A lone histidine stands among the arginines and nonpolar side chains of the binding site on this target, a GNAT superfamily N-acetyltransferase from Nocardioides. The binder is a 67-residue minibinder. All structures and changes in binding described here are predicted, not measured.

Target sequence: MDAMVVRNLRPGDEQAVAALVASCSEECLRDRFFGVVADPVARLAAQVREAVWEGCATAAFGYGDVMVALAVGLPDRSGTTWDLGLLVCDEWQGVGVGTLLLHRLVSEAESAGALPVALVEAANARARRLARRLHRSRRGCSLRVEIA

Starting binder: MEYLDLIELEEGVELLSIEDDGDFIVVEFRVGRKRYEIEVPKSFIATIYLPPGKSENDVEIILRRRR

Backbone model:
């Protein structure tokens, strides 16, 4: 079974984030949240619940419908930008799944008339390389990267 | 058009372009009025389809590893 399904999330899919978080190292989770959070499952589930109605959440599901990667776009208070977040379980990093999810999410933000924004820590070289790749691979990409 | 063997498009999905971008191909396609652009790793084969009963906004992608 070597297949993944990439699709946008629907109400109820927030339940799938627990498996994704369980498969992530502490370092992976720290990078996603810019530090340690007490309940990453609850935090991600809340973001997905908001995103399925107000923005977009898209994910990759592997064997047994296990979520292995998640990208979430949430509008700011004015609705003119979407804040993007990405989490890919350690096993699936480096094969291009994160780029695929972010490409889709940027397209969804643009279709909604919003500017996609990703906040990236200066020390997170992997996240910076991913952002640069999105700009190179997508001519006229609207993604704004902010360094924290 | 190179790399057509990496992409399987089901009925209703119109291929617009494929571009080589190193470890990825960049695939542009259309479903109804909606235009999509995705990056597919060259290590995968992508099936792009619209599930029955879904709108043009609900495209799904199946990624399978190449052997």
């Amino acid at each position: 079974m070597d297949a993944m399904v990439v699709r946008n999330l629907r109400p109820g899919d927030e339940q799938a984030v627990a498996a994704l978080v369980a498969s992530c190292s502490e370092e992976c989770l720290r990078d996603r949240f810019f530090g340690v959070v007490a309940d990453p499952v609850a935090r991600l589930a809340a973001q997905v619940r908001e995103a399925v109605w107000e923005g977009c959440a898209t994910a990759a599901f592997g064997y047994g419908d296990v979520m292995v990667a998640l990208a979430v776009g949430l509008p700011d208070r004015s609705g003119t930008t979407w804040d993007l977040g990405l989490l890919v379980c350690d096993e699936w990093q480096g094969v291009g799944v994160g780029t695929l999810l972010l490409h889709r999410l940027v397209s969804e933000a643009e279709s909604a008339g919003a500017l996609p924004v990703a906040l990236v820590e200066a020390a997170n070289a992997r996240a910076r390389r991913l952002a640069r790749r999105l700009h190179r691979s997508r001519r006229g990409c609207s993604l704004r990267v902010e360094i924290a | 058009m190179e790399y057509l063997d990496l992409i399987e498009l089901e009925e209703g999905v119109e291929l617009l372009s494929i571009e080589d971008d190193g470890d990825f191909i960049v695939v542009e396609f259309r479903v109804g009025r909606k235009r999509y652009e995705i990056e597919v790793p060259k290590s995968f084969i992508a099936t792009i389809y619209l599930p029955p009963g879904k709108s043009e906004n609900d495209v799904e992608i199946i990624l399978r590893r190449r052997r």

Each variant is made from the best design so far, called the reference, and compared with it. Mutations are always in the binder.

## Variant 1: Y3L and E37I

How do Y3L and E37I rate as a change to the binder?

Result: Beneficial for predicted binding. On strand 4, Glu37 only grazes the target's His103, Ser107, Ser137 and Arg138, whereas Ile37 packs against Arg138. The binder's Asn57 also gains a backbone hydrogen bond to target Asn8. Loop position 3 has no steady contact before or after, so position 37 is the likelier contributor, though neither is tested alone. Both mutations carry forward.

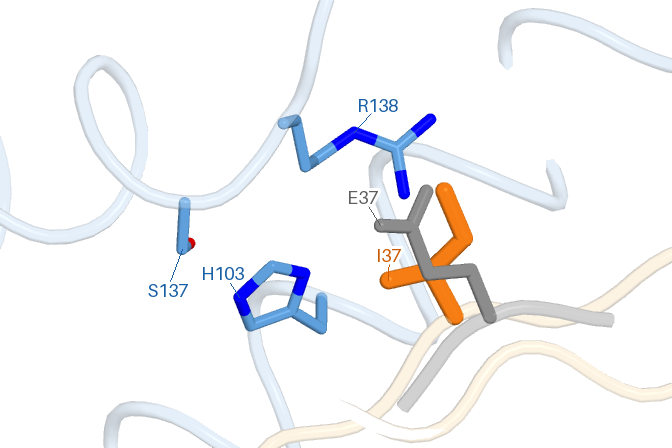
E37I, with the old side chain in gray, the new one in orange, and target His103, Ser137 and Arg138 in blue. Here and below, any dashes link polar atoms that lie close in one sampled model; the text goes by what most predictions agree on, which may be fewer bonds.

## Variant 2: I37D and D58W

I37D with D58W: good idea or bad idea for binding?

Result: Bad idea; predicted binding drops sharply. In the reference, Ile37 rests against target Arg138 and loop residue Asp58 brushes target Arg104. The variant cannot be placed reliably on the target, so its contacts cannot show which mutation is responsible. Neither is kept.

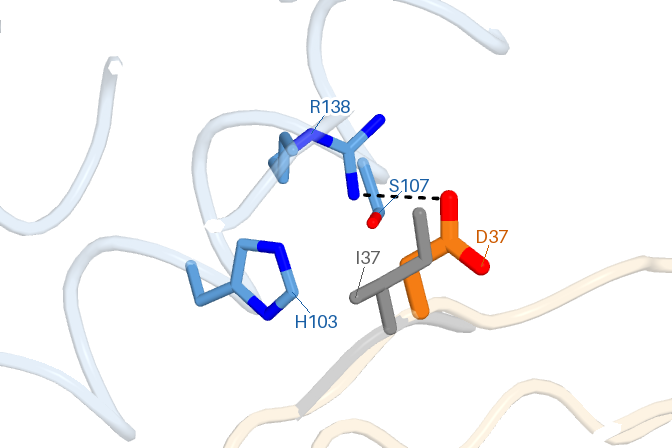
I37D near target His103, Ser107 and Arg138.

## Variant 3: E19D and E60M

Do E19D and E60M cost us anything in binding?

Result: Yes, predicted binding weakens. Shortening Glu19 on strand 2 removes a faint contact with target Arg139. On strand 6, Met60 packs against target Arg7 as Glu60 does, but lacks its negative charge. Weaker attraction to either arginine could explain the loss. The reference stands.

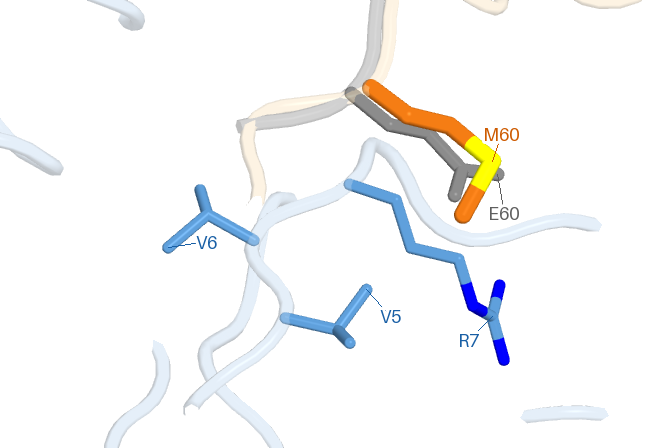
E60M beside target Val5, Val6 and Arg7.

## Variant 4: K54I

How would you rate K54I for binding?

Result: Neutral, by prediction. Loop residue Lys54 puts a positive charge near target Arg10, and Ile54 leaves only a glancing contact there. Any relief of repulsion brings no net gain, and the binder's Asn57 loses its backbone hydrogen bond to target Asn8. Lys54 stays.

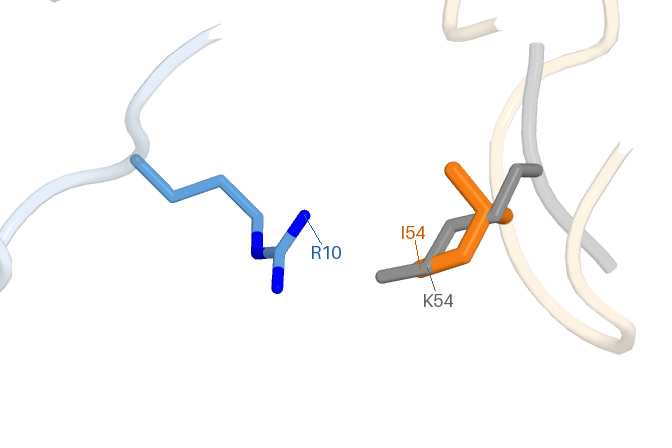
K54I beside target Arg10.

## Variant 5: I61E

Is I61E a good idea or a bad one?

Result: A bad one, with a large drop in expected binding. Ile61 on strand 6 pairs backbone to backbone with target Val6, while the variant has no dependable binding arrangement. Glutamate has the same backbone groups, so its charge or weaker preference for strands may be what upsets the pairing. Ile61 stays.

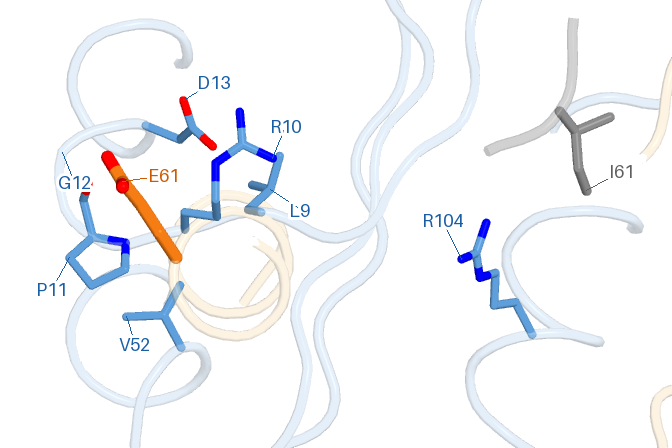
I61E laid onto the reference's pose, with target Leu9, Arg10, Pro11, Gly12, Asp13, Val52 and Arg104.

## Variant 6: E19D and I38Y

Is there a binding cost to E19D with I38Y?

Result: No cost; predicted binding holds. Asp19 again loses touch with target Arg139. On strand 4, Ile38 only skims target His103, whereas Tyr38 packs against target Leu100 and Arg104 and hydrogen-bonds to the latter. These contacts may be worth little, or E19D may offset them. Neither mutation is kept.

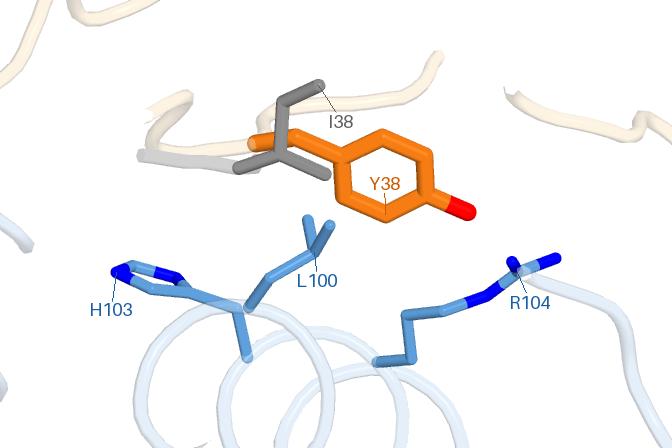
I38Y with target Leu100, His103 and Arg104.

## Variant 7: L63S

How does L63S rate as a modification?

Result: Very harmful to predicted binding. Leu63 on strand 6 pairs with the backbone of target Met4 and lays its side chain against target Leu100. With small, polar serine, no convincing complex emerges, suggesting that nonpolar packing helps hold this strand in place. Leu63 stays.

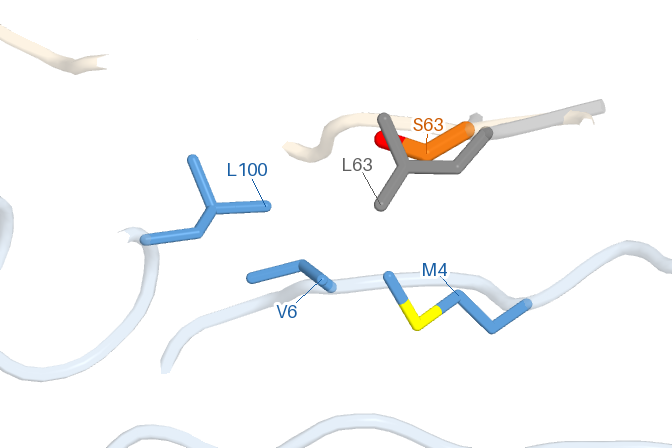
L63S with target Met4, Val6 and Leu100.

## Variant 8: R65D

R65D: good or bad for binding?

Result: Neither, really; modelled binding holds steady. Arg65 on strand 6 meets target Asp2 through backbone pairing, packing and a salt bridge, while Asp65 hardly reaches it. Tolerance of this charge reversal suggests that contacts so near the chain ends contribute little. The reference is unchanged.

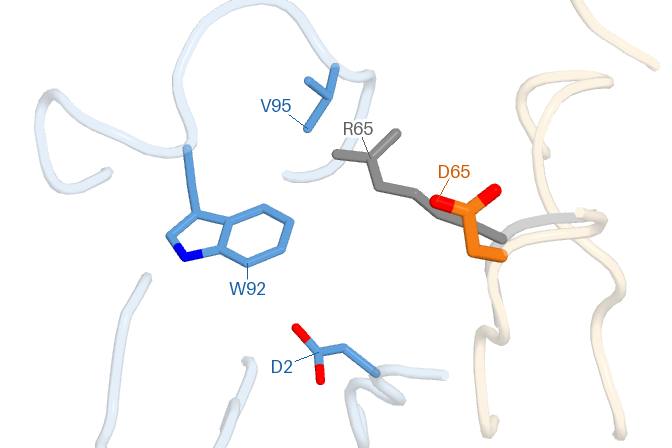
R65D with target Asp2, Trp92 and Val95.

## Variant 9: K34N

Does K34N cost us any binding?

Result: Yes, binding is predicted to fall. Lys34 on strand 4 forms a salt bridge with Glu108 on a target helix. Shorter, uncharged Asn34 makes no lasting contact, so the missing charge pair is the likely cause. Lys34 stays.

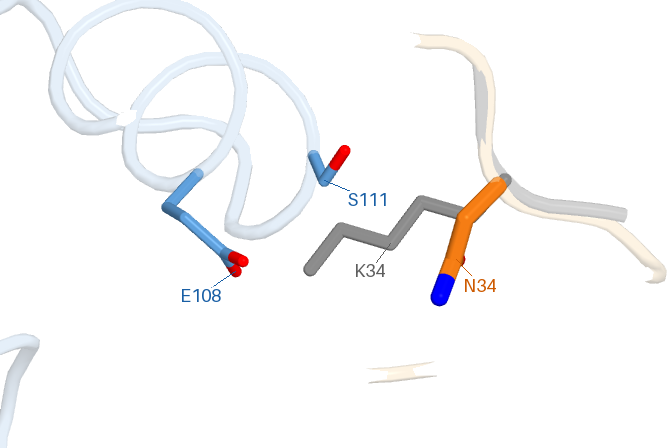
K34N near target Glu108 and Ser111.

## Variant 10: L63K

What rating would you give L63K?

Result: Very harmful, the prediction says. Leu63 contacts target Met4 and Leu100, but with lysine the binder's position becomes uncertain. Since both short serine and long lysine fare badly, this position probably needs nonpolar character and not just length. The mutation is dropped.

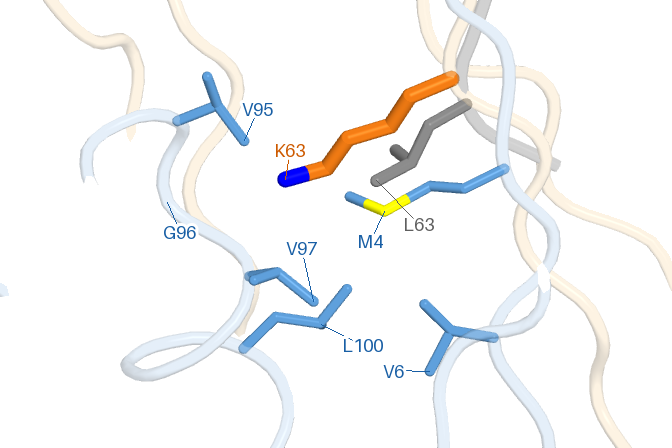
L63K with target Met4, Val6, Val95, Gly96, Val97 and Leu100.

## Variant 11: E39W

E39W: good idea or bad idea?

Result: Good idea; predicted affinity rises sharply. Glu39 on strand 4 hydrogen-bonds to target His103 and Ser137 and forms a salt bridge with target Arg133. Trp39 gives up those bonds but still packs against His103 and Ser137. Its broad ring probably covers this surface better, without the cost of stripping water from a charged group.

Elsewhere, the binder's Phe24, Tyr36 and Glu60 gain packing against target Thr99, Arg104 and Val5, respectively. E39W joins Y3L and E37I in the reference.

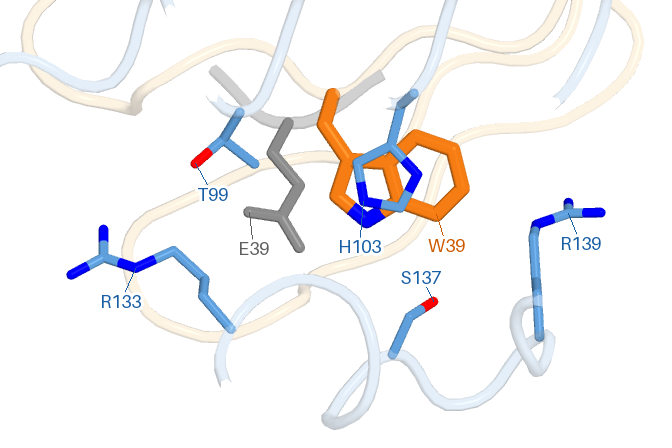
E39W with target Thr99, His103, Arg133, Ser137 and Arg139.

## Variant 12: P41T

Does P41T carry a cost in binding?

Result: Yes, a large predicted one. Pro41 on strand 4 sits against Val95 and Gly96 in a target loop, and the threonine variant finds no well-defined fit. Proline's compact ring and restricted backbone may both suit this close approach. Pro41 stays.

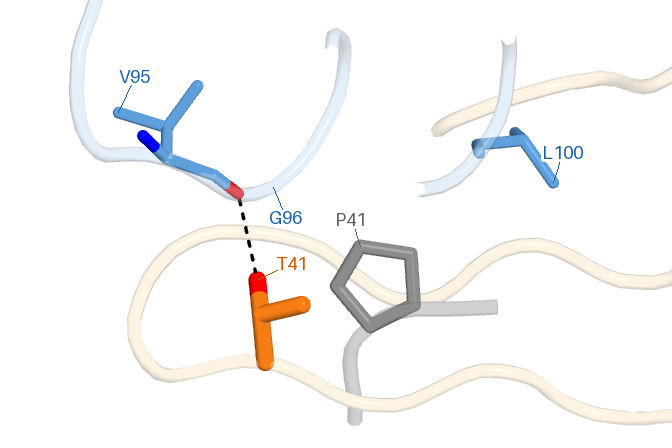
P41T with target Val95, Gly96 and Leu100.

## Variant 13: F44Y and N57H

How do F44Y and N57H rate together?

Result: Harmful to computed binding. Phe44 on strand 5 packs against target Met4 and Val95, while Tyr44 retains only Met4. Loop position 57 lightly touches target Asn8 either way. The added hydroxyl may suit the nonpolar patch poorly, but N57H could contribute, as could a lost hydrogen bond between binder Ser17 and target Arg139. Neither mutation is kept.

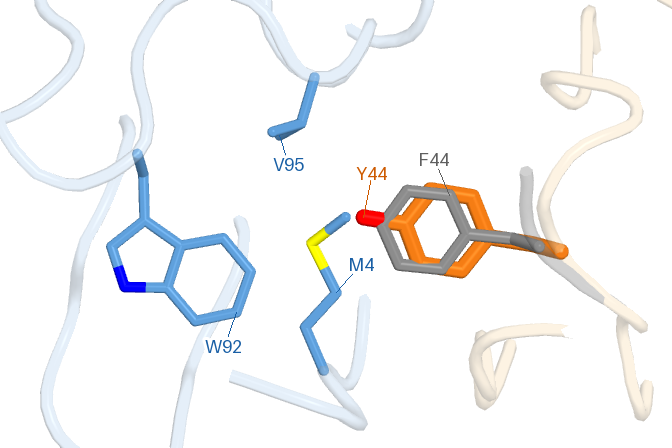
F44Y with target Met4, Trp92 and Val95.

## Variant 14: F44L

Is F44L a good move or a bad one?

Result: A bad one; expected binding drops. Leu44 loses phenylalanine's contact with target Met4 and only grazes Val95, while binder Tyr36 stops packing against target Arg104. Contacts gained elsewhere do not appear to compensate. This patch seems to favor phenylalanine's size and shape, so Phe44 stays.

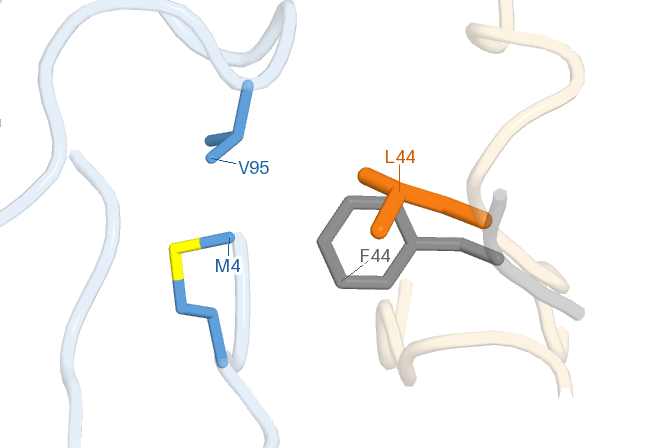
F44L beside target Met4 and Val95.

## Variant 15: I61E

With Trp39 now in the binder, does I61E cost us anything?

Result: Yes, predicted binding again falls steeply. The reference pairs Ile61 with the backbone of target Val6, while the variant has no trustworthy placement. The improvement on strand 4 apparently cannot make up for glutamate here on strand 6. Ile61 stays.

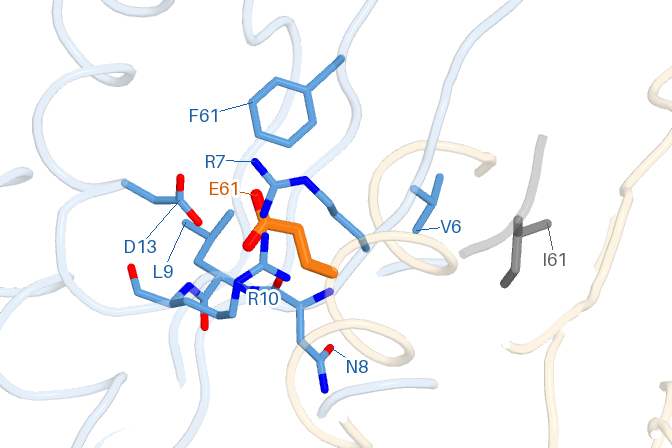
I61E laid onto the reference's pose, with target Val6, Arg7, Asn8, Leu9, Arg10, Asp13 and Phe61.

## Variant 16: I38F

How would you rate I38F?

Result: Neutral for predicted binding. Ile38 scarcely meets target Arg104, whereas Phe38 packs against it and Leu100. Binder Asp21 also gains contacts with target Ser137 and Arg138. As in the tyrosine variant, an aromatic ring here adds contact without evident benefit. Ile38 stays.

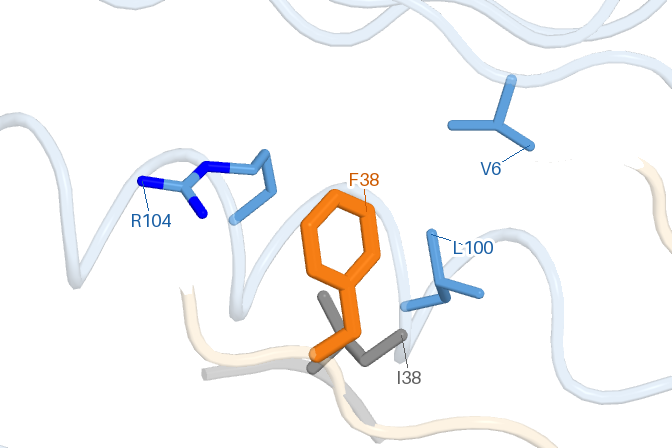
I38F with target Val6, Leu100 and Arg104.

## Variant 17: V26L

V26L: good idea or bad idea for binding?

Result: Bad idea; modelled binding drops. On strand 3, Leu26 packs against target Arg139, which Val26 only brushes, and binder Trp39 gains packing against target Leu134. The contacts do not explain the loss, though valine generally favors strands more than leucine does. Val26 stays.

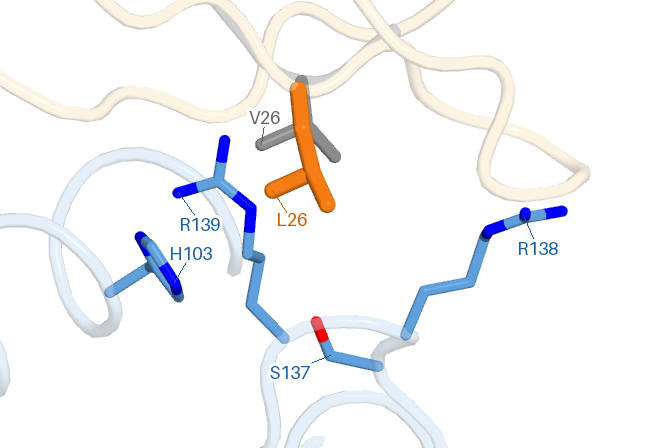
V26L with target His103, Ser137, Arg138 and Arg139.

## Variant 18: I37D

Does I37D on its own cost us anything?

Result: No, it gains predicted binding. Ile37 packs against target Arg139 in this reference, while Asp37 lightly touches target His103, Arg104, Ser107 and Arg139. Binder Asp21 gains a salt bridge and a backbone hydrogen bond with target Arg133, and binder Val26 now packs against Arg139. A short acid plausibly suits these arginine-rich surroundings.

This casts suspicion on D58W in variant 2, although that binder also lacks Trp39. I37D carries forward.

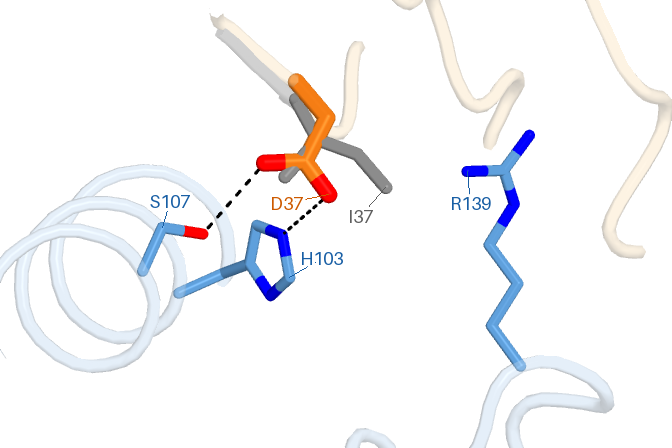
I37D with target His103, Ser107 and Arg139.

## Variant 19: P41F and L63A

How does the pairing of P41F and L63A rate?

Result: Very harmful to predicted binding. Phe41 keeps proline's contact with target Gly96 and extends to Thr99 and Arg133, while binder Asp21 loses its bonds to Arg133. Ala63 still pairs with target Met4 but packs there instead of against Leu100. Crowding at position 41, lost packing at position 63, or both could be responsible. Neither mutation is kept.

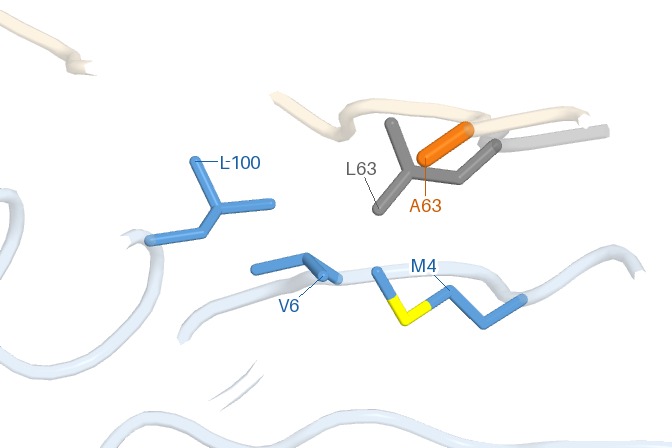
L63A with target Met4, Val6 and Leu100.

## What the target wants

The best design is variant 18, which differs from the start by Y3L, E37D and E39W and is predicted to bind far better, with a confidently modelled interface.

Final binder: MELLDLIELEEGVELLSIEDDGDFIVVEFRVGRKRYDIWVPKSFIATIYLPPGKSENDVEIILRRRR

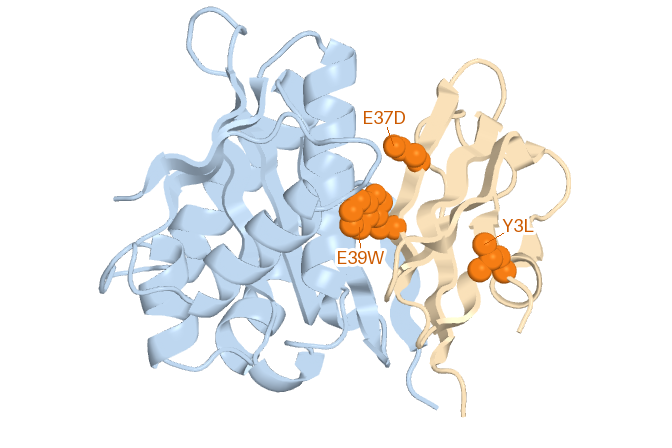
The final complex, with the target in pale blue, the binder in pale orange, and side chains that differ from the start as orange spheres.

The predictions favor a binder strand that pairs with the target's backbone at Met4 and Val6, carrying nonpolar Ile61 and Leu63. They also favor a broad aromatic side chain at binder position 39, the source of the largest gain. In the final design, Trp39 lies against target Thr99, His103, Arg133, Leu134 and Ser137 and hydrogen-bonds to His103. The binder's compact Pro41 suits target Gly96, and its Phe44 suits target Met4 and Val95.

Around this core, the predictions favor complementary charge: binder Lys34 opposite target Glu108, and Asp37 near the target's arginines. In the final design, the binder's Asp21 and Asp23 also form salt bridges with target Arg133, and its Glu19 and Glu28 with target Arg139, though their individual worth is untested.

The binder changes to avoid, by prediction, are glutamate at 61, polar or charged residues at 63, replacement of Pro41, removal of the charge at 34, and leucine at 26 or 44. Aromatic rings at 38, isoleucine at 54 and charge reversal at 65 appear tolerated but bring no gain, so contacts alone are a poor guide to predicted binding.